The target is a glutaredoxin domain-containing protein from Hemphillvirus: MKIIMYTKDKCPNCERAKFMLNYSPIPVELEIRNIESGKDAEKHENTLKNIIKSNSLPTLMVHNKLGTFEEEGDYYEALIGFDDNLGRLQEVLGL

The starting design is a minibinder of 64 residues: QSEIDEAFEEFLDFFYKMKDRKEGVDAEETERRMRQIYNAAKADPNATLRGFKRKMLLLVFSVL

A model of the two together, with the target as the first chain:
């Protein structure tokens, strides 16, 4: 299962999400998109704020053919806000 | 079995790293419950890494 994670440096909820995804009983292909560091940070910040319209980190894009966000022919469901979506994330991971 | 040992150490390290970011976490009780899950998995010849990770994720994220 593919998940894209928008992050920043020094983000406790990003650490919580990353650990859960890395230790998921279901295999997760995790792509990290940092909005503060790396060569693509400005591009990621623009996508997060202007296309996804999220002000929360982490924001998780879960591959789902019924999702409303499209990128390169793939569809994603956006989970904006870690604590608000912990239950949905656990459901997606088979928890 | 060594995969469960490694995962347990990672969960324990993660728990202690994150516990101070939230007030009211009972670290001693939480570690006791984590060790109960670990010991049960070590004693169960049918235990799986997937089942162990699931139980640990549910516990740790219920507290953090």

The site centers on a target helix bearing P12, E15, R16, F19, M20 and Y23. It extends to P25 in the following loop and to residues near the target's C-terminus, including F82 and L95. All structures and binding effects described here are computed predictions, and none is an experimental measurement.

The binder meets this surface with its first and third helices. The first presents E10, F11, F14, K17, M18 and R21, while the third presents R50, K53, R54, L57, L58 and F61. Just beyond it, the backbone of L64 forms a hydrogen bond with target R16. Target residues are labeled as such below, and all others belong to the binder. Each step changes the running best, which at first is the starting design.

L57Q, when placed in the running best, shifts predicted binding unfavorably. L57, on the third helix, rests against target M20, Y23 and L95. Glutamine still touches target M20 and L95, and it forms hydrogen bonds to the backbone of target M20 and Y23, while F61 gains a contact with target F19. A polar amide must shed water to enter such a greasy spot, and the new bonds probably do not repay that cost. Leucine stays.

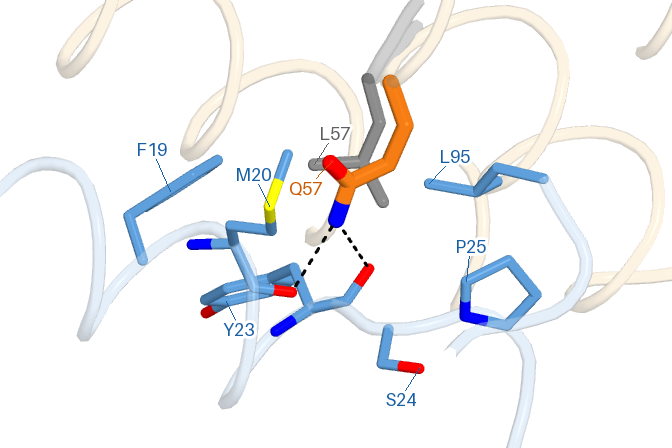
L57Q is shown beside target F19, M20, Y23 and L95, with the old side chain in gray, the new one in orange and target residues in blue. In every panel, a dashed line is a polar contact in that particular model; a bond that most other predictions lack is treated as absent in the text.

Under L57W, predicted affinity for the target goes down. Tryptophan is largely nonpolar, but this variant cannot be placed reliably on the target, so its contacts are unknown. Together with the glutamine result, this suggests that the space by target M20 and L95 selects for size and shape as well as hydrophobicity. The change is dropped.

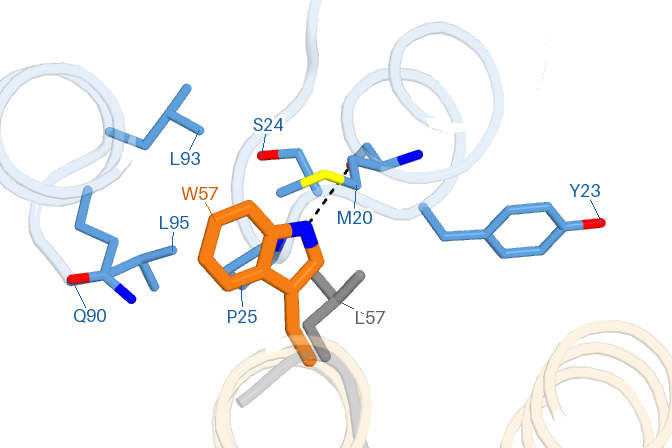
L57W is shown with target residues including M20, Y23, P25 and L95.

The paired M18R and F61W mutations severely compromise predicted affinity. M18, on the first helix, lies against target P12 and R16, and F61, on the third, sits among target R16, M20 and F82. The variant has no trustworthy bound structure. Arginine may be repelled by target R16, and tryptophan may crowd the phenylalanine's niche, but the step cannot separate these possibilities. Neither change is kept.

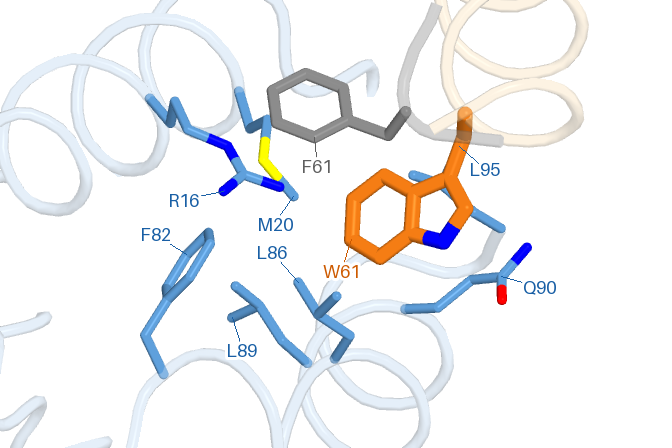
F61W is shown among target R16, M20, F82, L86 and Q90.

With R50P in place, the binder is predicted to outbind the running best by a wide margin. R50, on the third helix, touches target P25, and proline does the same, so the contacts alone do not explain the gain. One possibility is that a compact, rigid ring meets the target's proline more cheaply than a long, charged chain that must give up motion and water. R50P is carried forward.

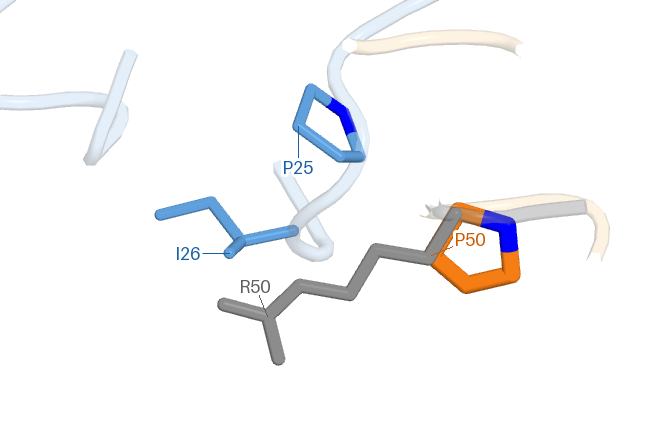
R50P is shown next to target P25 and I26.

If this binder is changed by F14W, it is expected to bind the target much less strongly. F14, on the first helix, lies against target R16 and F19, both good partners for a flat aromatic ring. With tryptophan, the arrangement of the complex becomes uncertain. The larger double ring may not fit the same way, even though the substitution looks conservative on paper. F14 is retained.

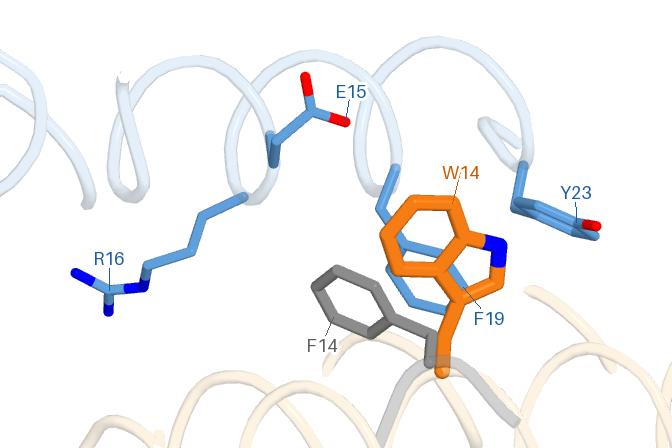
F14W is shown with target E15, R16, F19 and Y23.

F11R and R21Y, placed together in the running best, shift predicted binding sharply for the worse. They lie at opposite ends of the first helix's binding face, where F11 meets target F19 and Y23, and R21 meets target P12. No dependable contacts can be assigned to either replacement. Putting a charge into an aromatic cluster is a plausible cause, although the tyrosine may contribute too. Both are discarded.

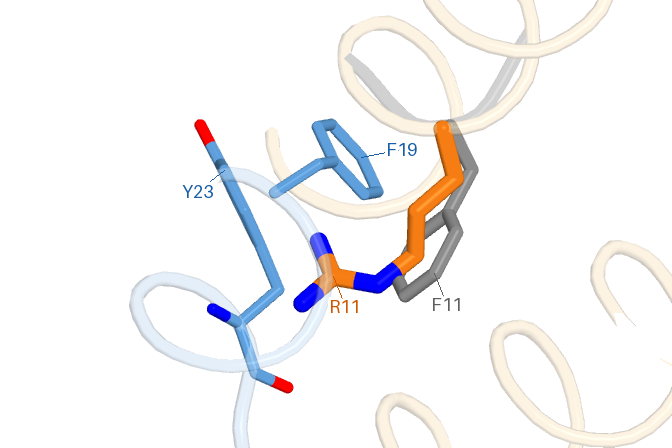
F11R is shown near target F19 and Y23, with the variant laid onto the earlier design's pose.

Under R21N and P50I, computed affinity goes down. The short asparagine only grazes target P12, against which arginine rests. Isoleucine keeps the contact with target P25, but nearby R54 loses its own contact with that proline, and L57 gains one with target Y23. Looser packing at either end of the site could account for the decline. The running best keeps R21 and P50.

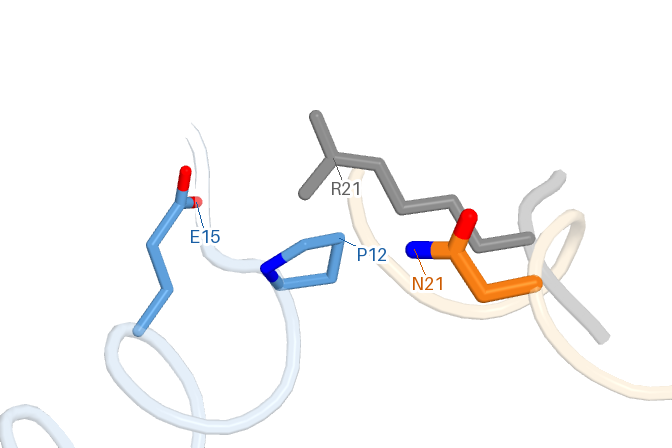
R21N is shown near target P12 and E15.

The E3P and R21E mutations together boost predicted affinity. Position 3, near the start of the first helix, makes no lasting contact with the target as either residue. At position 21, glutamate leans on target P12 just as arginine does, so the contacts offer no clear explanation. Reversing the charge might suit the neighborhood of target R16, or proline might influence how the helix begins. Neither can be credited alone, and both are carried forward.

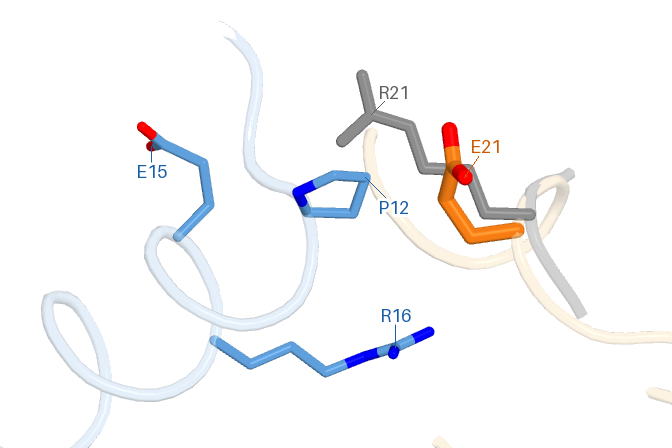
R21E is shown with target P12, E15 and R16.

With F14M and M18W in place, the binder is predicted to fall far short of the running best. Methionine at 14 keeps target F19 but loses target R16. M18 by now spans target P12, E15 and R16, whereas tryptophan reaches only the arginine. The salt bridge from K17 to target E15 also disappears, as does the contact between K53 and target P25. Losses beyond the changed positions suggest that the binder sits differently on the site. The pair is dropped.

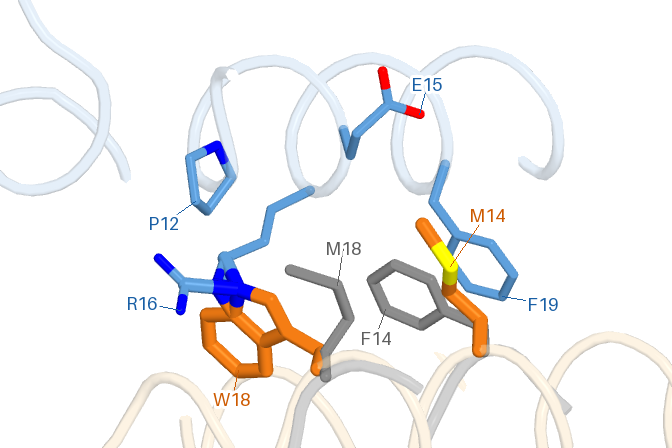
M18W and F14M are shown against target P12, E15, R16 and F19.

If the binder is changed by E10A, it is expected to bind more strongly. E10, on the first helix, forms a hydrogen bond to target Y23 in the starting design, but in the running best it simply lies against that ring. Alanine touches both target F19 and Y23. Its methyl group probably settles against these aromatics without the cost of partly burying a charge, which shows how a smaller residue can make a better neighbor. E10A joins the running best.

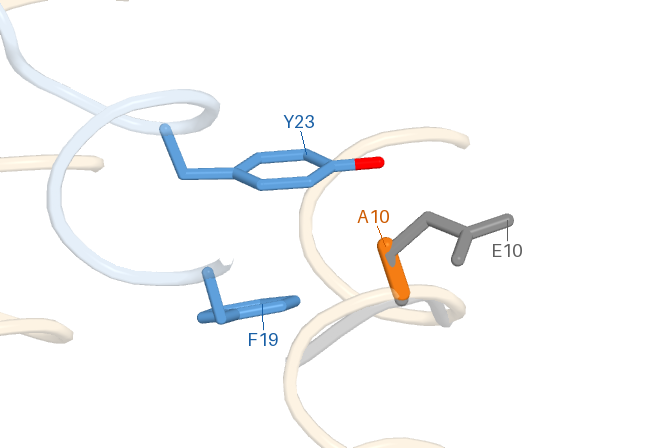
E10A is shown beside target F19 and Y23.

F61A, when placed in the running best, causes a large unfavorable shift in predicted binding. The phenylalanine's contacts with target R16, M20 and F82 vanish, and alanine merely brushes target Q90. F14 picks up a contact with target E15, which does not compensate. Removing the ring likely leaves a hollow where the third helix meets the target. Because this change is made alone, it speaks directly to the value of F61, which stays.

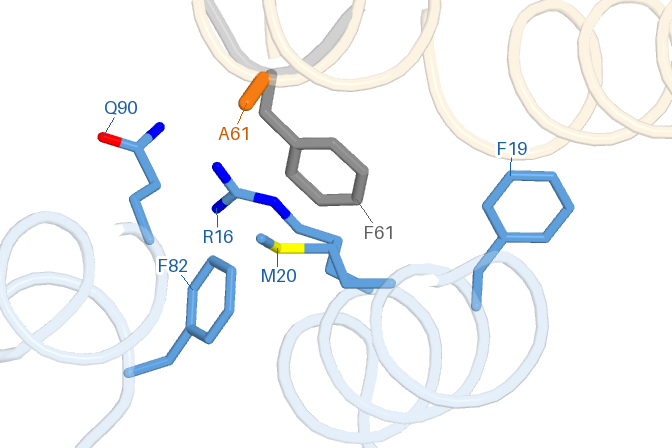
F61A is shown among target R16, F19, M20, F82 and Q90.

Under M18D, predicted affinity drops steeply. Aspartate touches target R16 and forms a salt bridge with it, but gives up methionine's contacts with target P12 and E15. K17 loses its bridge to target E15, E21 leaves target P12, and F61 trades target R16 for target L86, L89 and Q90. A new ion pair looks attractive in isolation, yet here it seems to come at the expense of the surrounding interface. M18 is kept.

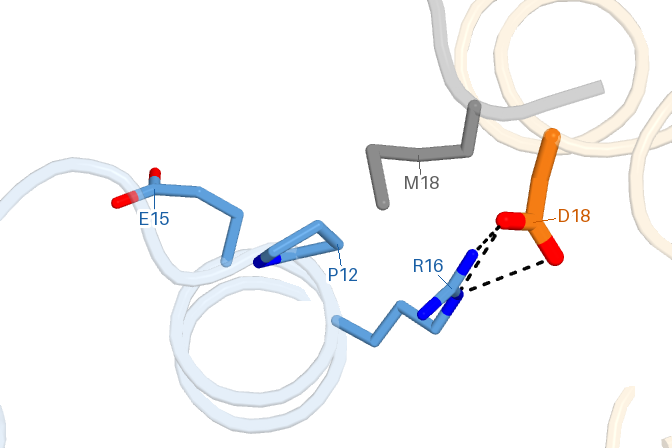
M18D is shown with target P12, E15 and R16.

The A27P and L59H mutations leave predicted affinity about where it was. A27 is on the second helix and L59 on the third, and neither position engages the target steadily before or after the change. That probably explains why such different side chains are tolerated, though it says little about the stability of the binder itself. The running best is unchanged.

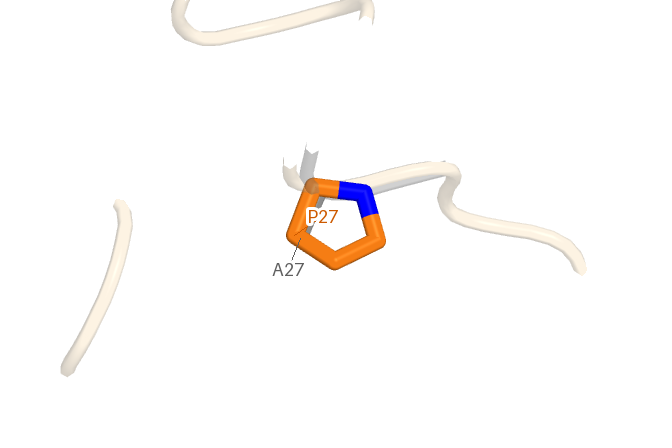
A27P is shown with no target residue close enough to be drawn.

With F14W in place again, now alongside P3, A10 and E21, the binder is predicted to underperform the running best by a large margin. This time the contacts can be read. Tryptophan touches target R16 and F19, as phenylalanine does, but A10 loses target F19, and both the K17 salt bridge and the M18 contact with target E15 disappear. The bulkier ring seems to keep its own partners by displacing its neighbors from theirs. It is again set aside.

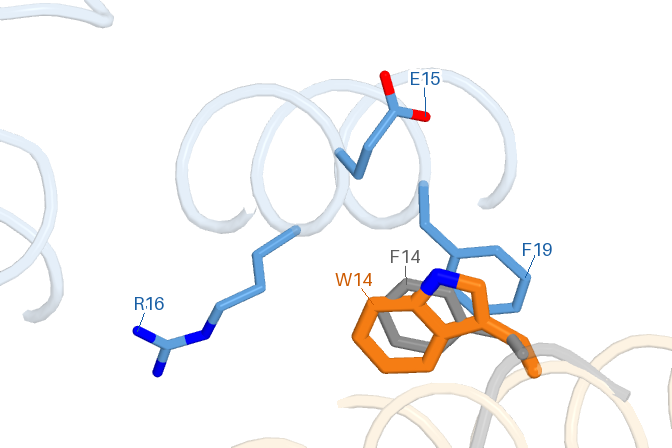
F14W is shown beside target E15, R16 and F19.

If the binder is changed by F14L, it is expected to bind far less strongly. Leucine is hydrophobic but lacks the flat face that F14 offers to target R16 and F19, and the variant settles into no reliable position on the target. Since both a larger aromatic and a smaller aliphatic residue fare poorly, the position appears to need phenylalanine's particular shape. The earlier pair containing F14M is consistent with this, and F14 remains.

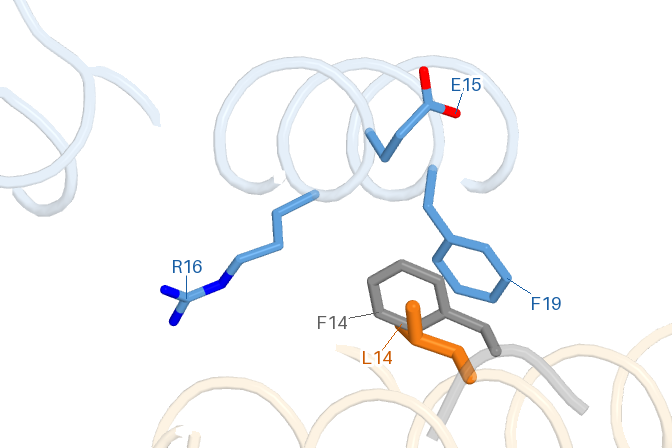
F14L is shown near target E15, R16 and F19.

A10S and R54L, when placed in the running best, shift predicted binding very unfavorably. Serine stays against target Y23 and adds a hydrogen bond to it, but loses target F19. R54, on the third helix, lies along target P25 and L95 and forms a hydrogen bond to the backbone of target G94. Leucine keeps only target L95, while L57 gains target Y23. Either a more polar residue at 10 or the loss of arginine's reach at 54 could be responsible, and neither change is kept.

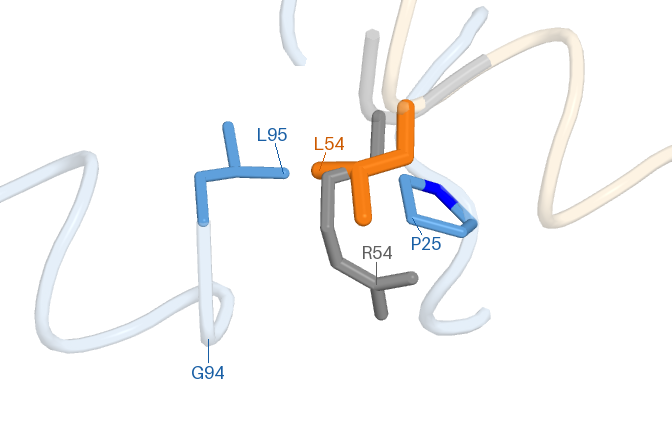
R54L is shown with target P25, G94 and L95.

The best design of the series carries E3P, E10A, R21E and R50P. It is predicted to bind far better than the start, and its interface is modelled with confidence.

Its sequence is: QSPIDEAFEAFLDFFYKMKDEKEGVDAEETERRMRQIYNAAKADPNATLPGFKRKMLLLVFSVL

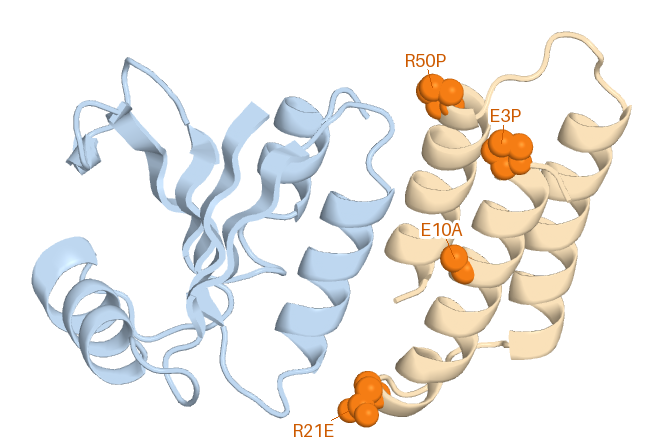
The whole final complex is shown with the target in pale blue, the binder in pale orange and the side chains that differ from the start as orange spheres.

For this target, the predictions favor a closely fitted nonpolar core. Single changes support phenylalanine at 14 against target R16 and F19, methionine at 18 across target P12, E15 and R16, leucine at 57 by target M20 and L95, and phenylalanine at 61 among target R16, M20 and F82. Around this core, they favor compact, uncharged residues: alanine at 10 by target F19 and Y23, and proline at 50 by target P25.

Support is less direct for the aromatic F11, the acidic E21 and the long R54 that reaches the backbone of target G94, since these positions change only in pairs. K17 is never changed, but its salt bridge to target E15 is missing from several variants with much weaker predicted binding. The predictions argue against polar residues at 18 and 57, tryptophan at 14 and 57, and removing the ring at 14 or 61. They also disfavor adding a hydrogen bond or salt bridge where it takes the place of well-fitted nonpolar packing.